Designing a minibinder for a bacterial DUF3883 domain-containing protein

The site on this bacterial DUF3883 domain-containing protein mixes greasy side chains with acids and bases across helices, strands and loops. A binder has to shield the former from water without stranding the latter.

Target sequence: MGELGEELVLNYEKWRLDQAGKSSLAERVEWISKVQGDGAGFDILSRNANGTDRYIEVKTTKLGELTPIYITRNELSFSQAKAEQYHVYRVFQFATKPKLFTKCGSLDRIGRLEAVEWVGRW

Starting binder, 92 residues: MDPDDWDDIFLSFEPSDDEDTFDFEFVVYDADGRAPFRFRATVNDDGELSDVEFHDLSGALSLFSSSDLSDRRTRRFKELIKSVFRAIRAAL

All structures are computed, and each effect on binding is a prediction drawn from how a model judges the interface, not a measurement. Each trial edits the reference, the best binder so far, and is compared with it.

Problem: Trial 1 makes the edit I9E in the binder's first strand. How does it rank?

Solution: It ranks lower. Ile9 lies against the target's Tyr12 and Leu100 and pairs its backbone with Leu100. With glutamate, the model cannot place the binder reliably, probably because a charge is costly to bury among these side chains.

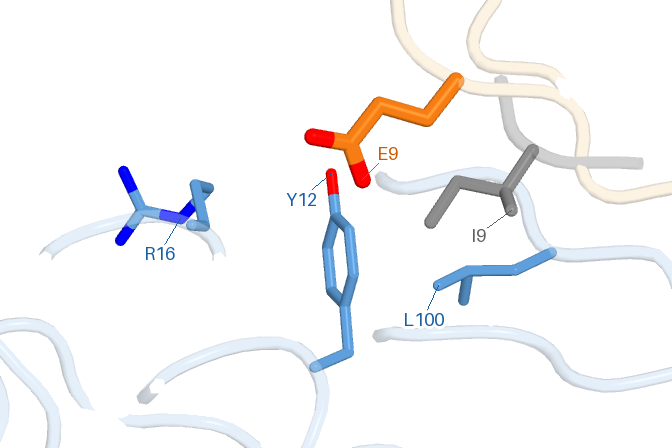
I9E laid onto the earlier pose, with the old side chain gray, the new one orange and target Tyr12, Arg16 and Leu100 blue. In every panel, a dashed line is a polar contact in that particular model; the text counts only contacts that most of the models share.

Problem: Trial 2 combines D7G and F37Y in the strands with F77A in the helix. What happens?

Solution: The variant ranks lower. Its pose is uncertain. In the reference, Phe37 and Phe77 both cover the target's Trp15, while Asp7 only grazes target Leu100 to Thr102. Disturbing the aromatic cover is a plausible cause, but no edit is isolated.

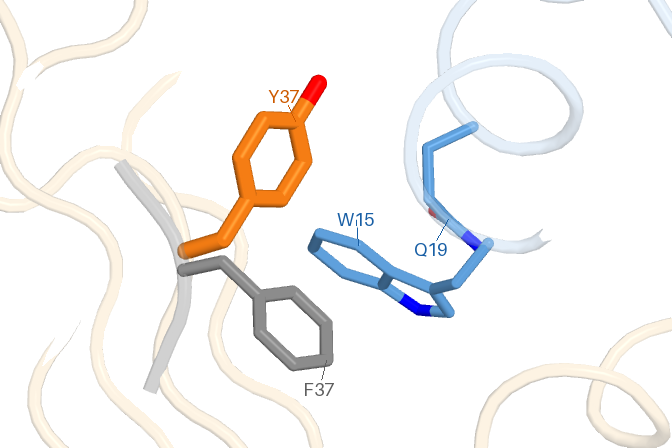
F37Y with target Trp15 and Gln19.

Problem: Trial 3 shortens an acid in the first strand with E14D. Does the rank move?

Solution: It stays about level, and the reference stands. Aspartate keeps the salt bridge to the target's Lys97 but loses glutamate's close packing against it, suggesting that length matters little here.

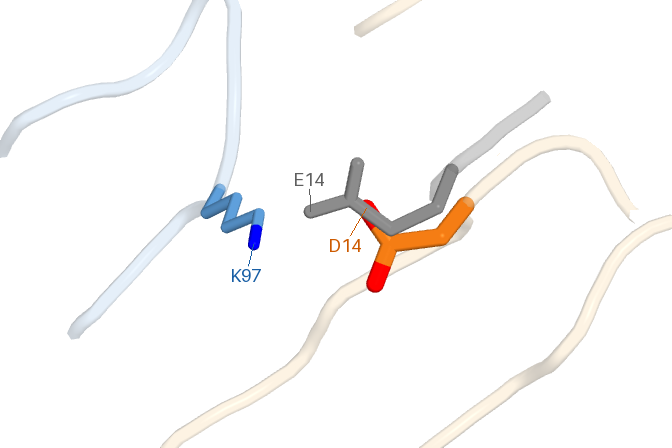
E14D with target Lys97.

Problem: Trial 4 pairs D7E and V28S, in the first and second strands. What follows?

Solution: The pair ranks lower. No dependable pose emerges. Val28 touches the target's Trp15, and polar serine probably suits that ring less well, though the longer acid at binder position 7 may also contribute.

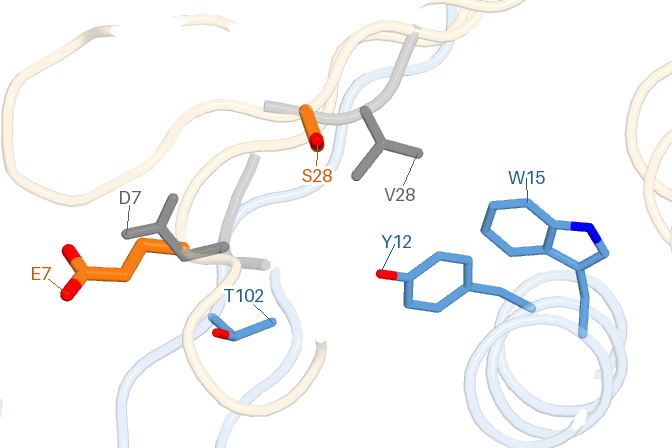
D7E and V28S with target Tyr12, Trp15 and Thr102.

Problem: Trial 5 makes L69R in a loop and R76L in the helix. How does it compare?

Solution: The rank is essentially unchanged, so neither edit is kept. Arg76 bridges to the target's Asp18 but also sits near its like-charged Lys14. Leucine removes both interactions and merely touches Asp18, so the effects may cancel. Binder position 69 has no lasting target contact either way.

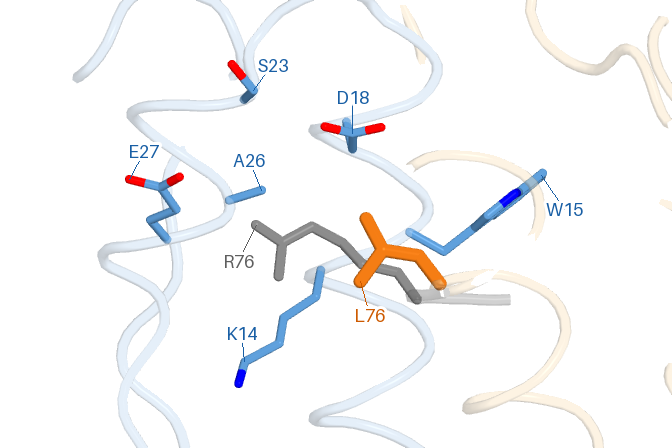
R76L with target Lys14, Trp15, Asp18 and Glu27.

Problem: Trial 6 puts S12E into the first strand. What is the result?

Solution: It ranks higher and becomes the reference. Ser12 simply rests against the target's Lys97, whereas glutamate keeps that contact and adds a salt bridge. The charge pairing probably outweighs the packing lost elsewhere, including that of binder Glu14 against the same lysine.

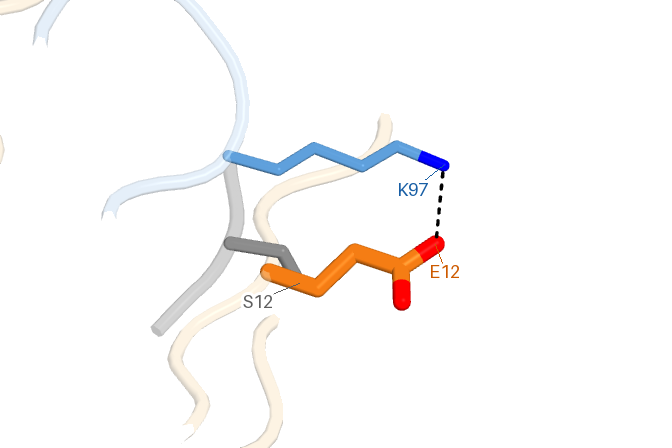
S12E with target Lys97.

Problem: Trial 7 tests F37I alone, in the third strand. Where does it land?

Solution: Lower than the reference. Phe37 leans on the target's Trp15, while isoleucine holds no steady contact. Being hydrophobic is apparently insufficient without the ring's reach and flat face.

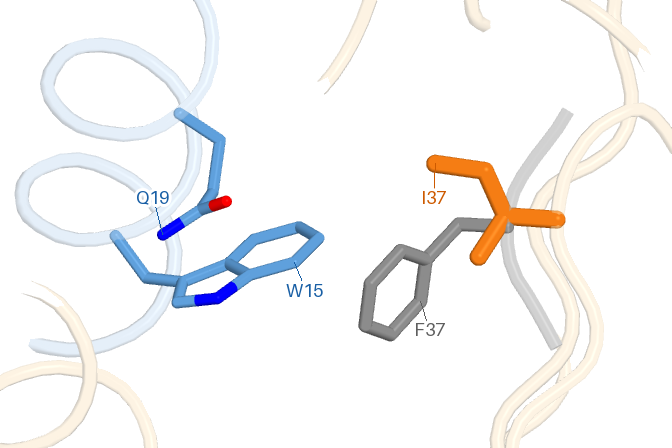
F37I with target Trp15 and Gln19.

Problem: Trial 8 joins W6D, in the opening loop, to L11F in the first strand. How do they fare?

Solution: They rank far lower. Trp6 nestles against the target's Trp15, Arg16 and Gln19, and Leu11 makes a backbone hydrogen bond to target Pro98. The variant has no trustworthy pose. Losing the large ring could explain this, but the two edits cannot be separated.

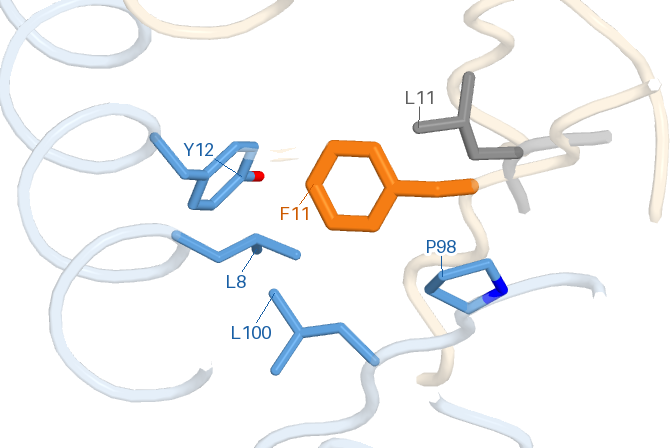
L11F with target Leu8, Tyr12, Pro98 and Leu100.

Problem: Trial 9 brings together F10D in the first strand and A87L in the helix. What changes?

Solution: The rank holds about steady, and the reference remains. Asp10 keeps phenylalanine's contact with the target's Lys99 and adds a salt bridge; Leu87 meets target Leu4 and Phe94, as alanine does. Binder Arg76 loses its bridge to target Glu27, perhaps offsetting any gain.

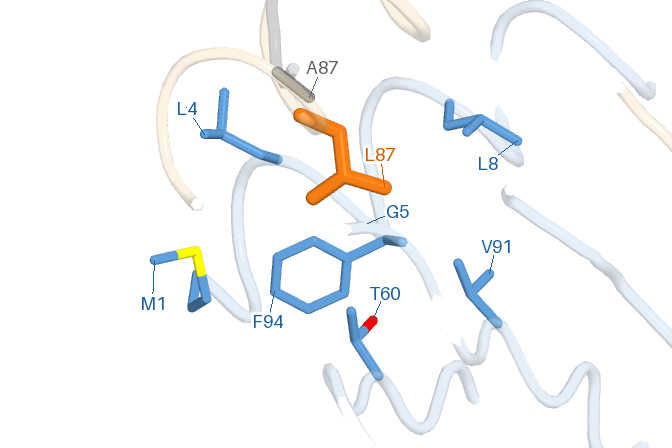
A87L with target Leu4, Leu8 and Phe94.

Problem: Trial 10 reverses a charge on the helix with R73E. What is the effect?

Solution: The design ranks lower. Either side chain only brushes the target's Asp18, so direct contacts explain little. Repulsion between the acids, which can act at a distance, is a reasonable guess.

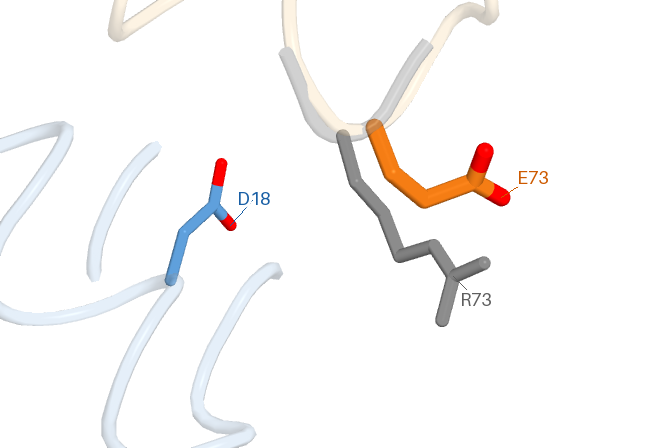
R73E with target Asp18.

Problem: Trial 11 makes L11A in the first strand, L63I in a loop and A91Y near the helix's end. How does the set rank?

Solution: It ranks lower. Tyr91 extends alanine's contact with the target's Ala95 to Lys62 and Phe94. However, Ala11 loses the backbone bond to target Pro98, and Ile63 loses a faint touch on target Gln19. Loosened strand pairing may be responsible, though no edit is isolated.

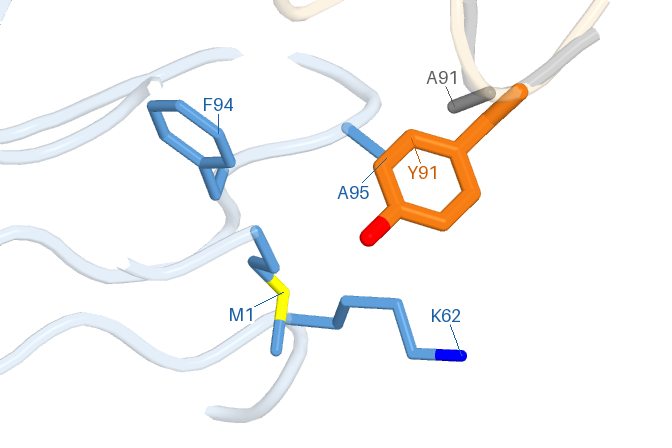
A91Y with target Lys62, Phe94 and Ala95.

Problem: Trial 12 trims a first-strand side chain with I9V. What happens?

Solution: The rank comes out lower. Valine keeps the contacts with the target's Tyr12 and Leu100, backbone bond included, so no missing partner explains it. With one carbon fewer, it presumably fills the space less snugly.

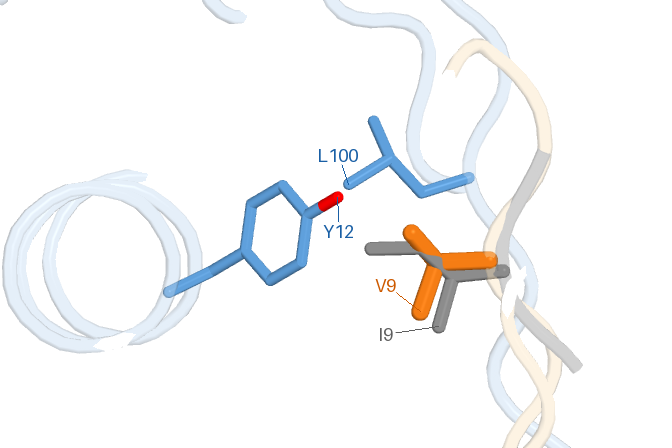
I9V with target Tyr12 and Leu100.

Problem: Trial 13 couples F10S in the first strand with A60V in a loop. How does it fare?

Solution: This variant ranks lower. Ser10 still meets the target's Lys99, Val60 newly skims target Gln19, and binder Trp6 loses target Arg16. Serine offers lysine neither phenylalanine's broad face nor aspartate's charge, which may matter, but A60V could share the blame.

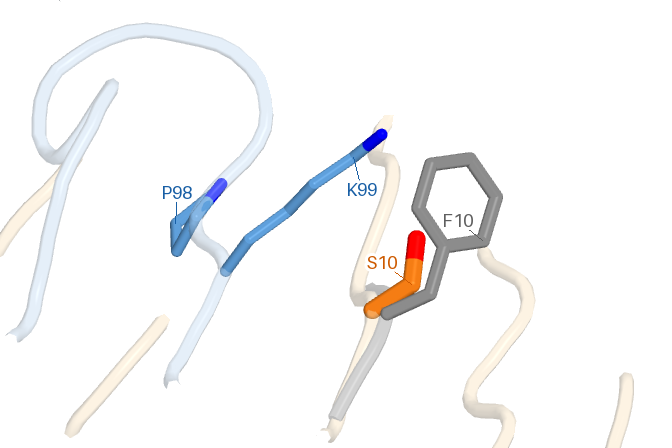
F10S with target Pro98 and Lys99.

Problem: Trial 14 places a ring on the helix with E79F. Where does it rank?

Solution: Lower than the reference. Glutamate and phenylalanine alike make only glancing contact with the target's Asn11, and the contacts do not explain the drop.

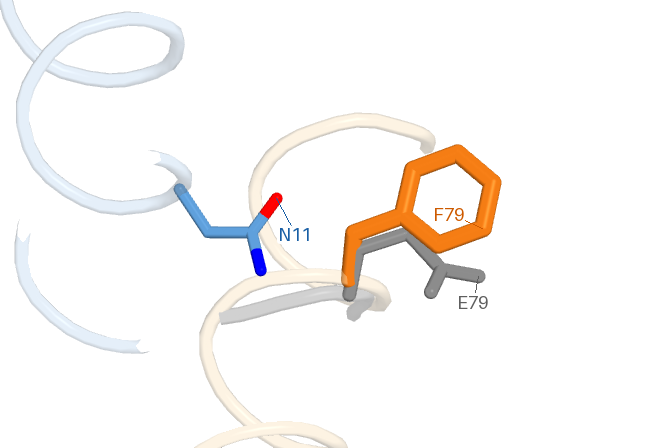
E79F with target Asn11.

Problem: Trial 15 makes D4W in the opening loop. What is the outcome?

Solution: It ranks far lower. Asp4 forms salt bridges with the target's Arg16 and Arg54 and hydrogen-bonds to the backbone of target Ala49. Bulky, neutral tryptophan cannot reproduce that network, which likely explains why the model finds no convincing placement.

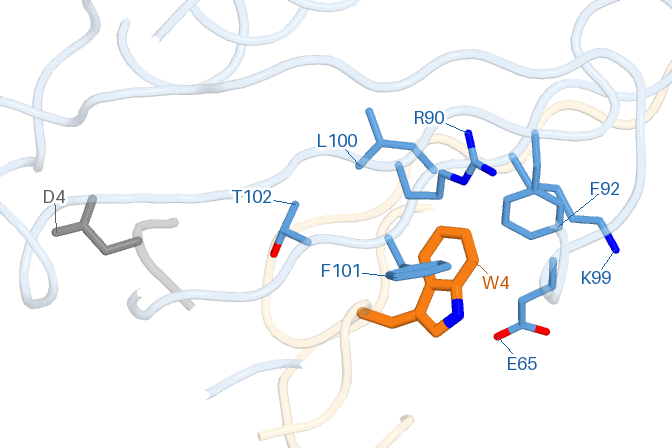
D4W laid onto the earlier pose, with target Arg90, Phe92 and Lys99 to Thr102.

Problem: Trial 16 combines D7V and L11F in the first strand with A87L in the helix. How does it compare?

Solution: It ranks higher, and all three edits enter the reference. Val7 retains the backbone pairing with the target's Thr102, and valine generally favors strands. Phe11 keeps the backbone bond to target Pro98 while adding packing against Pro98 and Leu8. Leu87 retains target Leu4 and Phe94. Fuller hydrophobic burial is a likely benefit, but the credit belongs to the set.

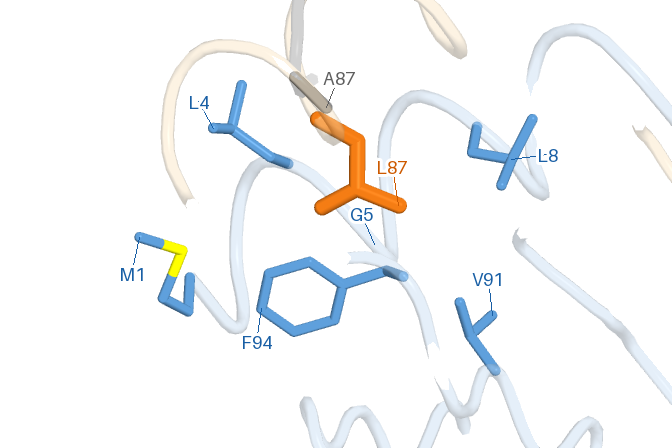
A87L with target Leu4, Leu8 and Phe94.

Problem: Trial 17 lengthens two acids in the opening loop with D2E and D4E. What results?

Solution: The pair ranks lower. Glu4 loses aspartate's bridges to the target's Arg16 and Arg54 and its bond to target Ala49, while Glu2 loses only a slight touch on Ala49. Since charge is preserved, position 4 probably needs aspartate's geometry too, although D4E is not tested alone.

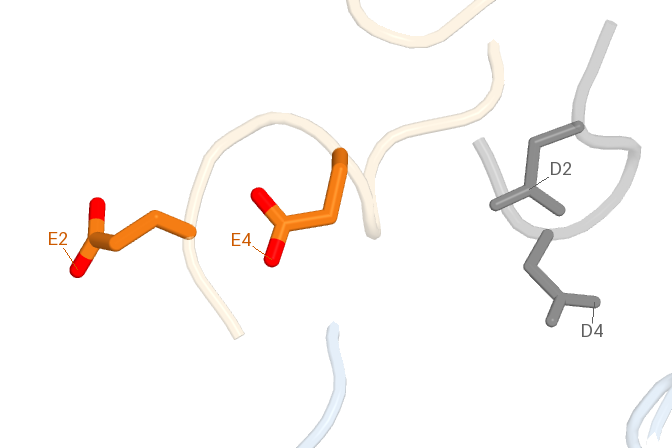
D4E and D2E, with the old binder laid onto the new pose and no target residue near enough to draw.

Problem: Trial 18 makes W6D in the opening loop and A91G near the helix's end. How does it rank?

Solution: It ranks higher, and both edits are carried forward. Position 6 leaves the target's Trp15 and Arg16, and its aspartate hydrogen-bonds to target Thr102 and the Cys104 backbone, beside Lys103. Gly91 trades contact with target Phe94 and Ala95 for a backbone hydrogen bond to Lys62. Binder Phe54 now reaches Trp15, and binder Asp56 bonds to target Gln19, suggesting that the binder settles differently. Given trial 8, the effect of W6D seems to depend on the accompanying sequence.

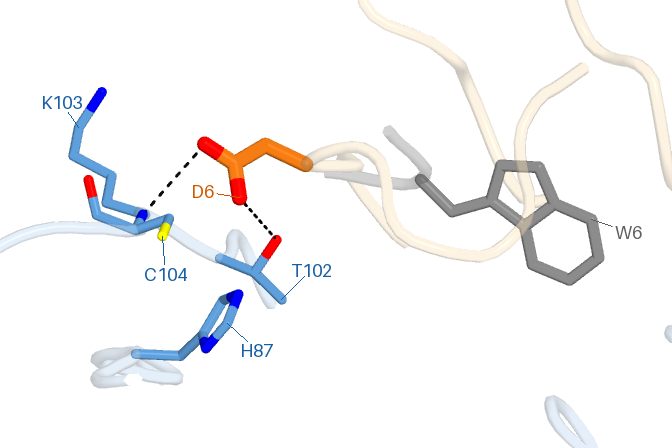
W6D, with the old binder laid onto the new pose, and target His87, Thr102, Lys103 and Cys104.

Problem: Trial 19 restores a methyl group near the helix's end with G91A. What does it do?

Solution: The design ranks far lower. Alanine regains the target's Phe94 and Ala95 but loses the bond to Lys62, and binder Phe54 and Asp56 lose their contacts around target Trp15 and Gln19. This isolates glycine's importance in the design carrying Asp6; its small size or backbone freedom probably permits that fit.

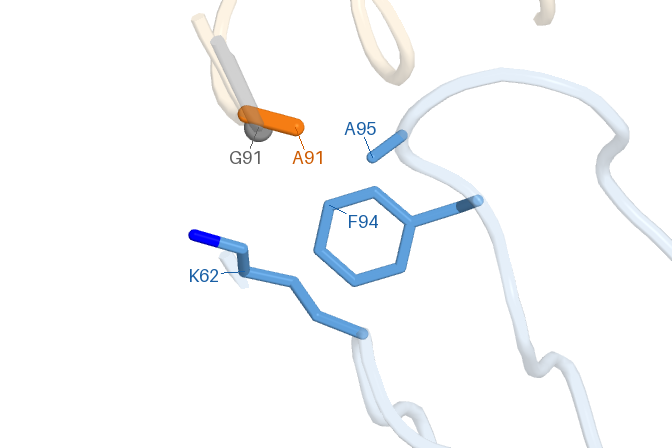
G91A with target Lys62, Phe94 and Ala95.

The best design overall comes from trial 18 and carries W6D, D7V, L11F, S12E, A87L and A91G. It ranks far higher than the start, with a confidently predicted interface.

Final binder: MDPDDDVDIFFEFEPSDDEDTFDFEFVVYDADGRAPFRFRATVNDDGELSDVEFHDLSGALSLFSSSDLSDRRTRRFKELIKSVFRLIRAGL

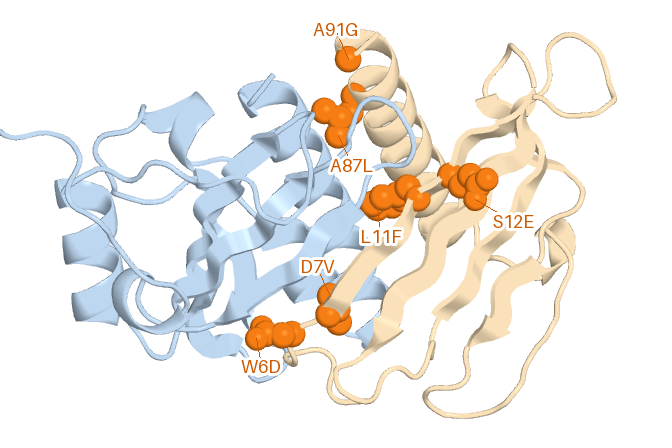
The whole final complex, with the target pale blue, the binder pale orange and side chains that differ from the start as orange spheres.

For this target, the predictions favor a binder strand that pairs with target Pro98, Leu100 and Thr102. Along it, they favor isoleucine at binder position 9, against target Tyr12 and Leu100, and glutamate at 12, facing target Lys97. Val7, Phe11 and Leu87 are supported as a group, the latter two covering target Leu8, Pro98, Leu4 and Phe94. The target's Trp15 is best served by hydrophobic cover that includes a ring at binder position 37.

Around that core, the predictions favor aspartate at binder position 4 for target Arg16 and Arg54, arginine over glutamate at 73, and Asp6 together with Gly91, which lets the backbone bond to target Lys62. They weigh against a charged or smaller residue at binder position 9, a bulky or longer one at 4, isoleucine at 37, phenylalanine at 79, and even alanine at 91 once Asp6 is in place.